# Reading a minibinder interface on KDO 8-P phosphatase

The target is 3-deoxy-D-manno-octulosonate 8-phosphate phosphatase (KDO 8-P phosphatase) from Thermonema. The site is a patch of helices and loops rich in charged side chains, facing the first and third helices of a 73-residue binder.

Target sequence: MLTSLITDRFRSIGGEFCVPPQELRERLDSTRIFLFDWDGVFNAGEKGKGATSLYAEVDSMGLNMLRFGYYLQTGKIPKVGIITGQENHSAFHLAKREHFDVVYYKFHHKALALEHLEKEYGIQDHEVAMTFDDIADITLAKRVGLRFLVRCTAAILFNDYVRKHNYCEYITGHEGKDNAVREICELILGIRGVFEEAIEERFGYSEKFREYMRLRSSIETRFFVGHEDRVVPIEVHIENHRY

Starting binder: DRAARAFAFRVMIGARAYLDRLARGEDAGPEVVEEKARLFRTLFERARSEVSSPDEKARISRAEEFLRRQLRK

This is the structural model for those sequences.
Amino acid sequence: MLTSLITDRFRSIGGEFCVPPQELRERLDSTRIFLFDWDGVFNAGEKGKGATSLYAEVDSMGLNMLRFGYYLQTGKIPKVGIITGQENHSAFHLAKREHFDVVYYKFHHKALALEHLEKEYGIQDHEVAMTFDDIADITLAKRVGLRFLVRCTAAILFNDYVRKHNYCEYITGHEGKDNAVREICELILGIRGVFEEAIEERFGYSEKFREYMRLRSSIETRFFVGHEDRVVPIEVHIENHRY
Amino acid sequence: DRAARAFAFRVMIGARAYLDRLARGEDAGPEVVEEKARLFRTLFERARSEVSSPDEKARISRAEEFLRRQLRK
């Protein structure tokens, strides 16, 4: 009942389910880490002098509610990470402020992150959810268990390619510049049947929400740079990335 | 074809669930471990044979290799 209403609602805004909702739920239940690309996922992916690859607070709130919703259902905060081929200072700021688990940056061979996740955290490929927007992320999308493709209306043949090869489970209705990350977070919470509870616990400042915030604040964000096909841990100091 | 991918995913879920039980000390008897190893070998082989994509076959094989490594410990 509620699942069919939710899927119809997301279809009405252009969201596209590539698998039945029950299958999507199974993959969500198996997910141990949500990885997000940055450019084109949290924003328009614009480049040039003065471009800082910003993020929107509505996407940040969505990610917090996603993690809180999982906590309400499982007692554990799922891991969240950013993976990018670039050095994105806005991504560092978001990850530190929100206590994400990992940032993989300057990863031109993004599959290295999967090897690191297995070695470091015992997380297998099928337990990884990836949100991506373009060709560079296919090396991850081919391997991970759950793939959210961010809509890009100009990427006509690429979207057809992803559909043809079954490299996604859901394609967003919104583009990255239009808060596709928030859409994905709400879809996940809706499919898992926890969206309303998560809102009510948060605005009520419940004991569960306060405990969640305490546990989340204890997560120390770890940064890794890709260098010559190696994964190298790096310390990132916030005073160098003031916003 | 979607059914084959869904079956493969369920095999991978089942293997992780067994490893989680084993980590809790459940189903840890040598005979039970051996029985589970044989069962999953059969299930992974079937899952791999039913999918057509090389990428899907590789994903299935990586999950089986992980299981085998964990069971040897």

All structures here are computed, and each mutation's effect is inferred from those models, not measured. Every variant is built on and compared with the template, the best design up to that point.

## R69D

Binder R69, on the third helix, forms a salt bridge with target E118. In which direction does R69D push predicted binding?

Nowhere; it stays about level. D69 makes no steady contact, while binder R59 gains hydrogen bonds to the target backbone at K142 and R143. The bridge seems dispensable here. The starting design remains the template.

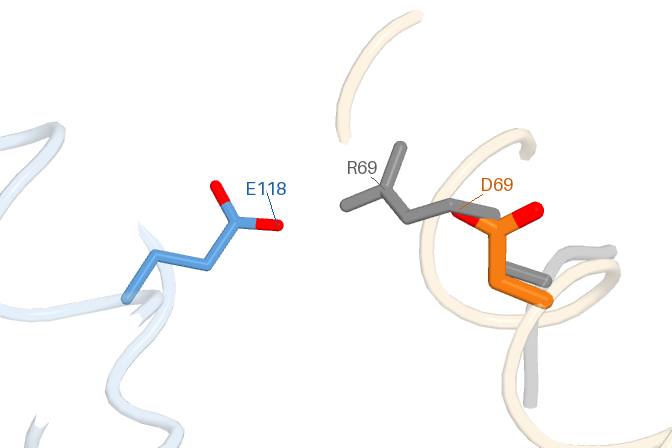
R69D beside target E118, with the old side chain gray, the new one orange and target residues blue, as in all close-ups. In every panel, a dashed line is a polar contact in that particular model; only those that persist from model to model count as bonds in the text.

## R10H, I13Y, D55Y and F66Y

Binder R10 and D55 form salt bridges with target E26 and K142. I13 rests against target S30, and F66 against E118 and Q124. Does this variant enhance predicted binding?

No, it is essentially unaltered, and the template stays. Both bridges go, but Y55 hydrogen-bonds to K142, Y13 also reaches target D29, and Y66 hydrogen-bonds to the target's G122 backbone. Gains and losses may cancel.

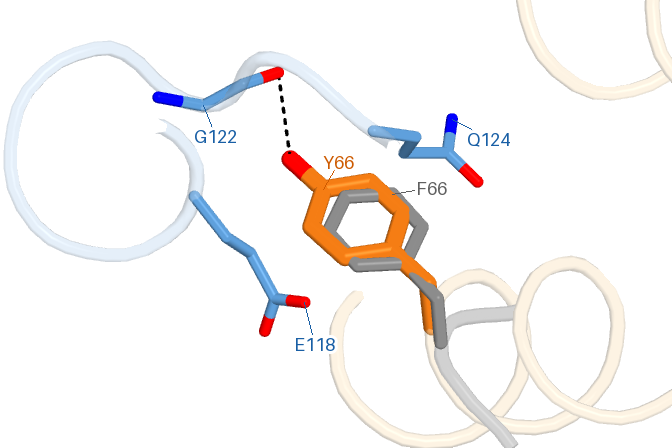
F66Y with target E118, G122 and Q124.

## F9W, D20E, E31A and F66Y

Binder F9 lies against target R27, H126 and G145, D20 pairs with R32, and F66 meets E118 and Q124. E31, on the binder's second helix, has no steady partner. Is this variant expected to outperform the template?

Yes, it is predicted to bind better and becomes the template. W9 and E20 keep their partners, A31 stays out of contact, and Y66 bonds to the G122 backbone. Binder R5 gains a salt bridge with target E23. A broader ring at 9 and a longer acid at 20 may fit better, but no single mutation can take the credit.

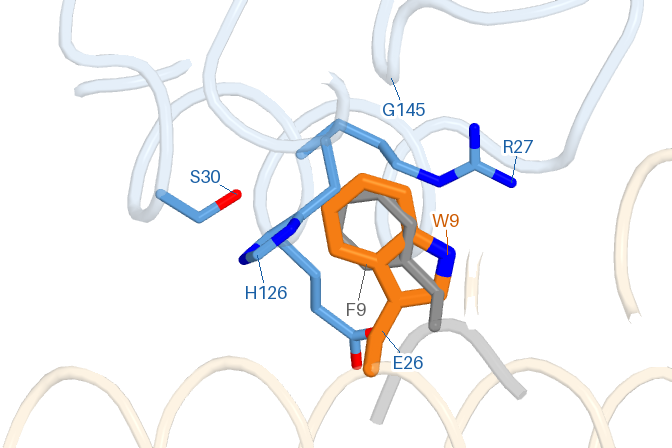
F9W among target E26, R27, S30, H126 and G145.

## M12I

Binder M12, on the first helix, leans on target H126. Which way does M12I move predicted binding?

Sharply downward. I12 still touches H126, but binder R5 loses its bridge to target E23, and I13 leaves target S30. Isoleucine branches near the backbone and may seat the helix differently from flexible methionine.

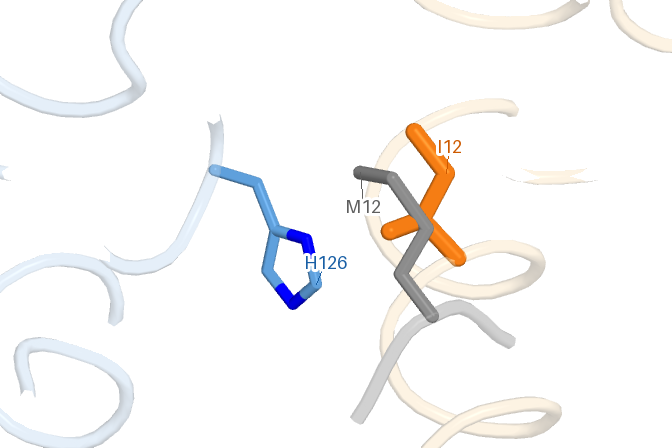
M12I next to target H126.

## W9Y, M12L, S53D and Y66R

Binder W9 and M12 share target H126, Y66 bonds to the G122 backbone, and S53 sits in a binder loop without a steady partner. Do these mutations enhance predicted binding?

No, it is greatly diminished, and the model cannot place the binder reliably. Reshaping the contacts around H126 and G122 together may be too much, though the effects cannot be separated.

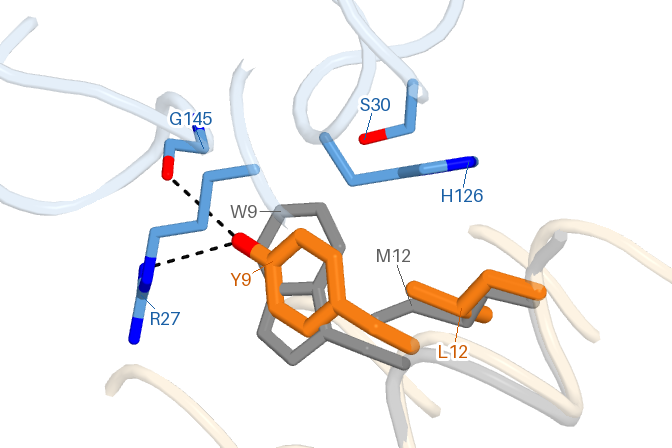
W9Y and M12L with target R27, S30, H126 and G145.

## R5N, W9R, M12T and R59E

Binder R5 pairs with target E23. W9, M12 and R59 all touch target H126, and R59 hydrogen-bonds to the R143 and V144 backbone. Would this variant be predicted to beat the template?

No, it falls far short, with no dependable docking. Glutamate cannot donate arginine's hydrogen bonds, and the nonpolar cover over H126 shrinks; either could contribute.

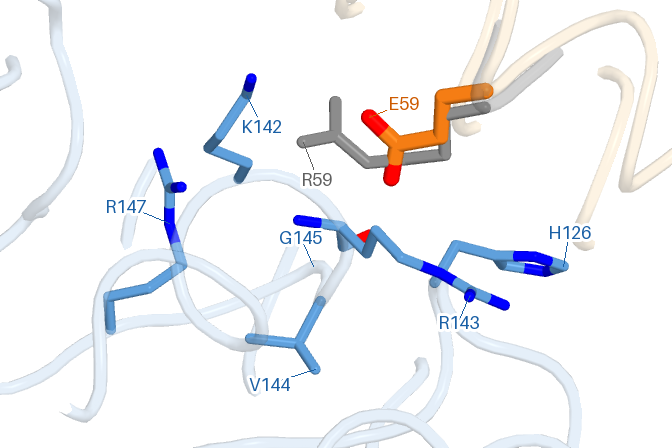
R59E laid onto the template's pose, near target H126, K142 to G145 and R147.

## Y66S

Binder Y66 lies against target E118, G122 and Q124, bonding to the G122 backbone. Where does Y66S send predicted binding?

Steeply down, and the binder's position becomes uncertain. Serine keeps a hydroxyl but probably lacks the reach and surface that the ring supplies.

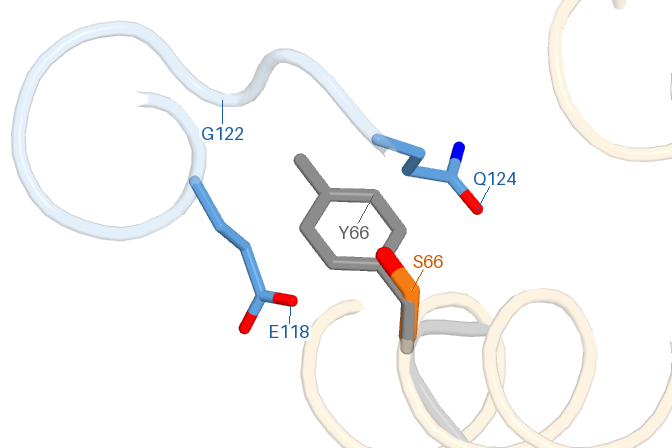
Y66S laid onto the template's pose, with target E118, G122 and Q124.

## E20Q

Binder E20 forms a salt bridge with target R32. Is predicted binding enhanced by E20Q?

No, it is much diminished, and no trustworthy arrangement emerges. Glutamine has nearly the same shape but is neutral, which suggests that the negative charge matters.

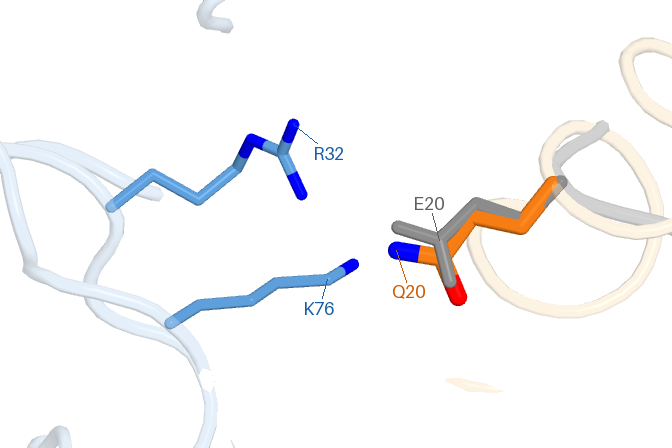
E20Q laid onto the template's pose, near target R32 and K76.

## R10F, M12F, D55N and R69H

Binder R10 now only grazes target E26, while M12 touches H126, D55 contacts K142 and Y167, and R69 pairs with E118. Is this variant expected to outdo the template?

No, it underperforms badly, and its placement is unresolved. Positions 10, 55 and 69 tolerated other changes in the starting design, so suspicion falls on the rigid ring at 12, without proof.

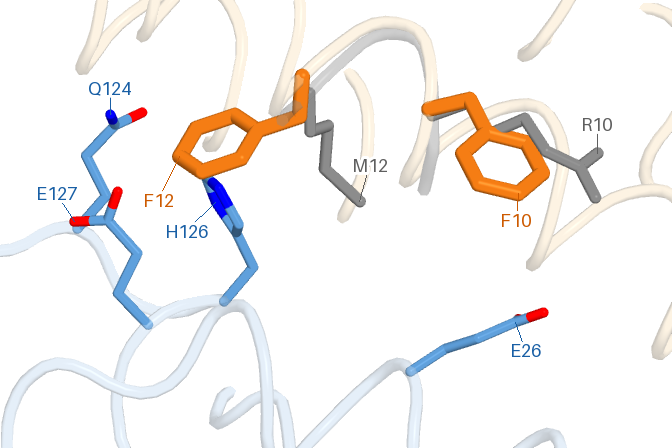
M12F and R10F laid onto the template's pose, with target E26, Q124, H126 and E127.

## Y66F

Binder Y66 offers its ring to target E118 and Q124 and a hydrogen bond to the G122 backbone. In which direction does Y66F push predicted binding?

Far downward, with no reliable model of the complex. Only the hydroxyl is removed, so its bond appears valuable in this template, although the starting design docks with phenylalanine here.

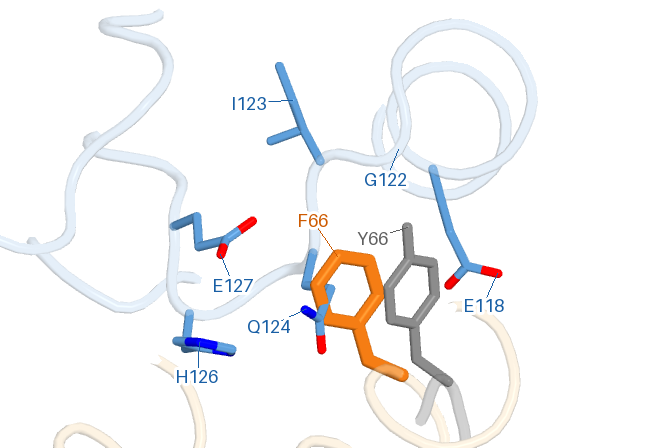
Y66F laid onto the template's pose, with target E118, G122 to Q124, H126 and E127.

## I13T, E20D, E65Q and Y66F

Binder I13 touches target S30, E20 pairs with R32, and Y66 bonds to G122; E65 has no steady partner. Does this combination enhance predicted binding?

No, it is essentially unaltered, and the template stays. T13 hydrogen-bonds to S30, D20 only brushes R32, Q65 stays free, and F66 keeps the ring contacts without the bond. Since Y66F alone is so costly, the other mutations apparently compensate. The bond to S30 is a plausible source, but is not isolated.

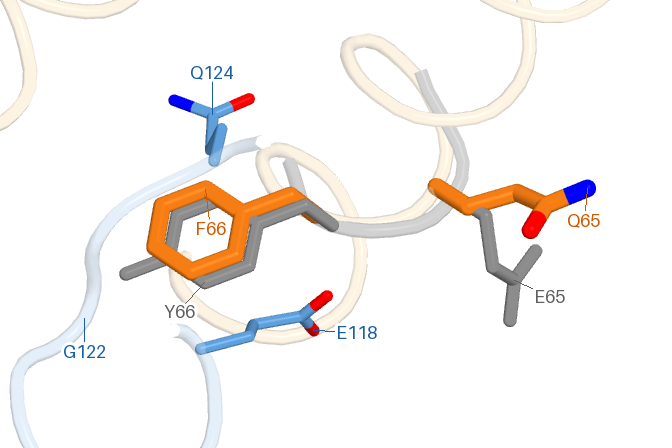
Y66F and E65Q with target E118, G122 and Q124.

## R2K, M12P, A63Y and R69L

Binder R2 rests on target P20, M12 meets H126, A63 grazes Q124 and H126, and R69 pairs with E118. Would this variant be predicted to outperform the template?

No, it does far worse and finds no settled position. Proline may disrupt the first helix, and tyrosine may crowd the space at 63, but neither is tested alone.

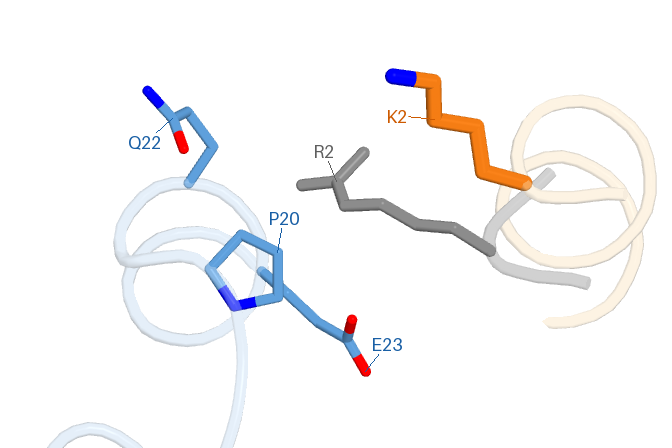
R2K laid onto the template's pose, near target P20, Q22 and E23.

## R62N

Binder R62 lies along target D125 and R143, forming a salt bridge with D125. Which way does R62N move predicted binding?

Strongly downward, leaving the docking in doubt. Short, neutral asparagine probably supplies neither the charge for D125 nor the length to lie along R143.

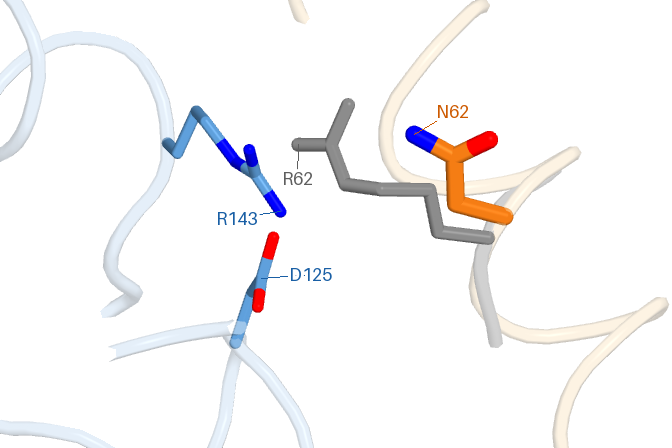
R62N laid onto the template's pose, with target D125 and R143.

## R5G, R16K, E20D and Y66D

Binder R5, R16 and E20 form salt bridges with target E23, E127 and R32, respectively. R16 and Y66 both bond to the target's G122 backbone. Is predicted binding enhanced here?

No, it is severely diminished, with no credible placement. E20D is tolerated in an earlier combination, so likelier causes are helix-weakening glycine, lysine's more limited hydrogen bonding, or an acid replacing the ring near target E118.

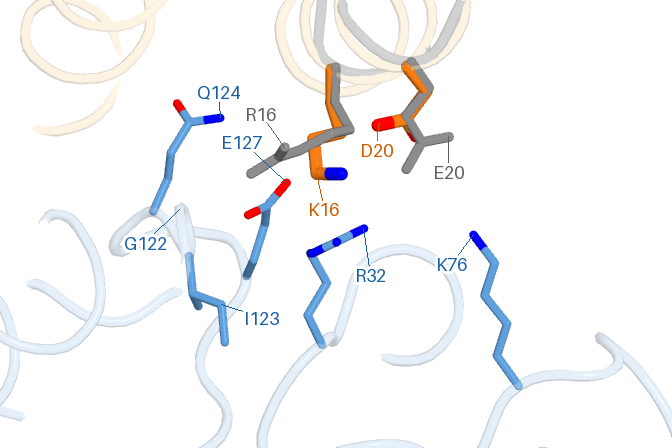
R16K and E20D laid onto the template's pose, with target R32, K76, G122 to Q124 and E127.

## R2K, R59M, A63S and Y66Q

Binder R2 touches target P20, and A63 skims Q124 and H126. R59 and Y66 hydrogen-bond to the target backbone. Is this variant expected to surpass the template?

No, it trails by a wide margin and cannot be positioned with confidence. Methionine cannot make R59's bonds and glutamine lacks Y66's ring, but their shares of the loss are unknown.

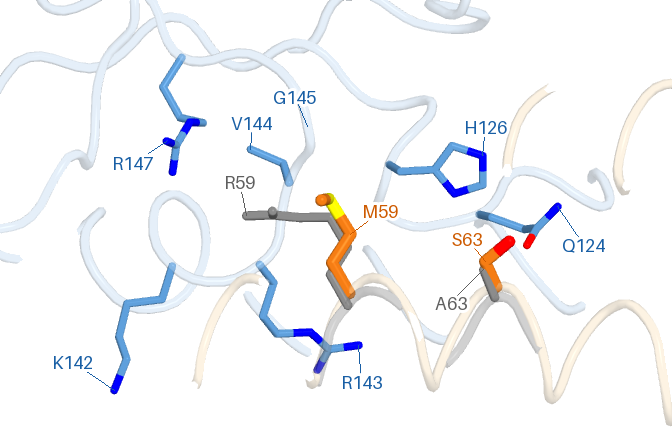
R59M and A63S laid onto the template's pose, with target Q124, H126, K142 to G145 and R147.

## I13S

Binder I13 sets a nonpolar side chain against target S30. In which direction does I13S push predicted binding?

Upward, and this variant becomes the template. S13 hydrogen-bonds to S30, as T13 does. Binder R62 gains a bond to the target's R143 backbone, while D55 loses its bond to Y167. A small hydroxyl-bearing residue appears to suit this polar partner.

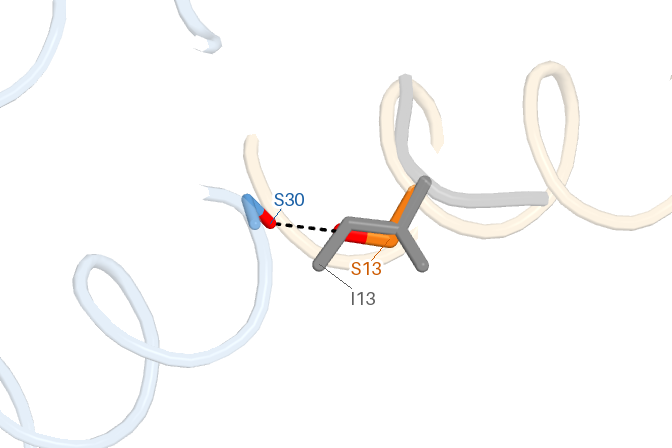
I13S beside target S30.

## What this target wants

The best design carries F9W, I13S, D20E, E31A and F66Y. It has a confidently modelled interface and is predicted to bind far better than the start.

Final binder: DRAARAFAWRVMSGARAYLERLARGEDAGPAVVEEKARLFRTLFERARSEVSSPDEKARISRAEEYLRRQLRK

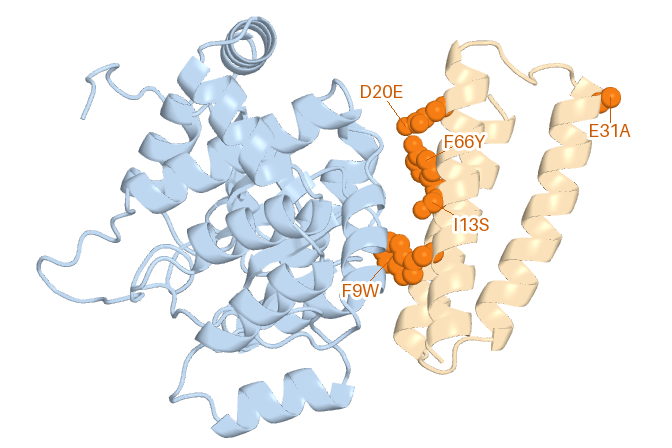
The final complex, with the target pale blue, the binder pale orange and side chains that differ from the start as orange spheres.

On the binder's first helix, the predictions favor methionine at 12 against target H126, serine at 13 for S30, and an acid at 20 for R32. On the third, they favor arginine at 62 for target D125 and tyrosine at 66 for the G122 backbone, with phenylalanine tolerated in some sequences. Single mutations support each of these choices.

The models also favor keeping binder W9 against target R27 and H126, R16 paired with E127, and R59 bonded to the R143 and V144 backbone, though these change only in groups. Binder positions 10, 55 and 69 look more forgiving in the starting design.

The predictions argue against branching at binder position 12, neutralizing 20 or 62, and giving up the aromatic ring at 66.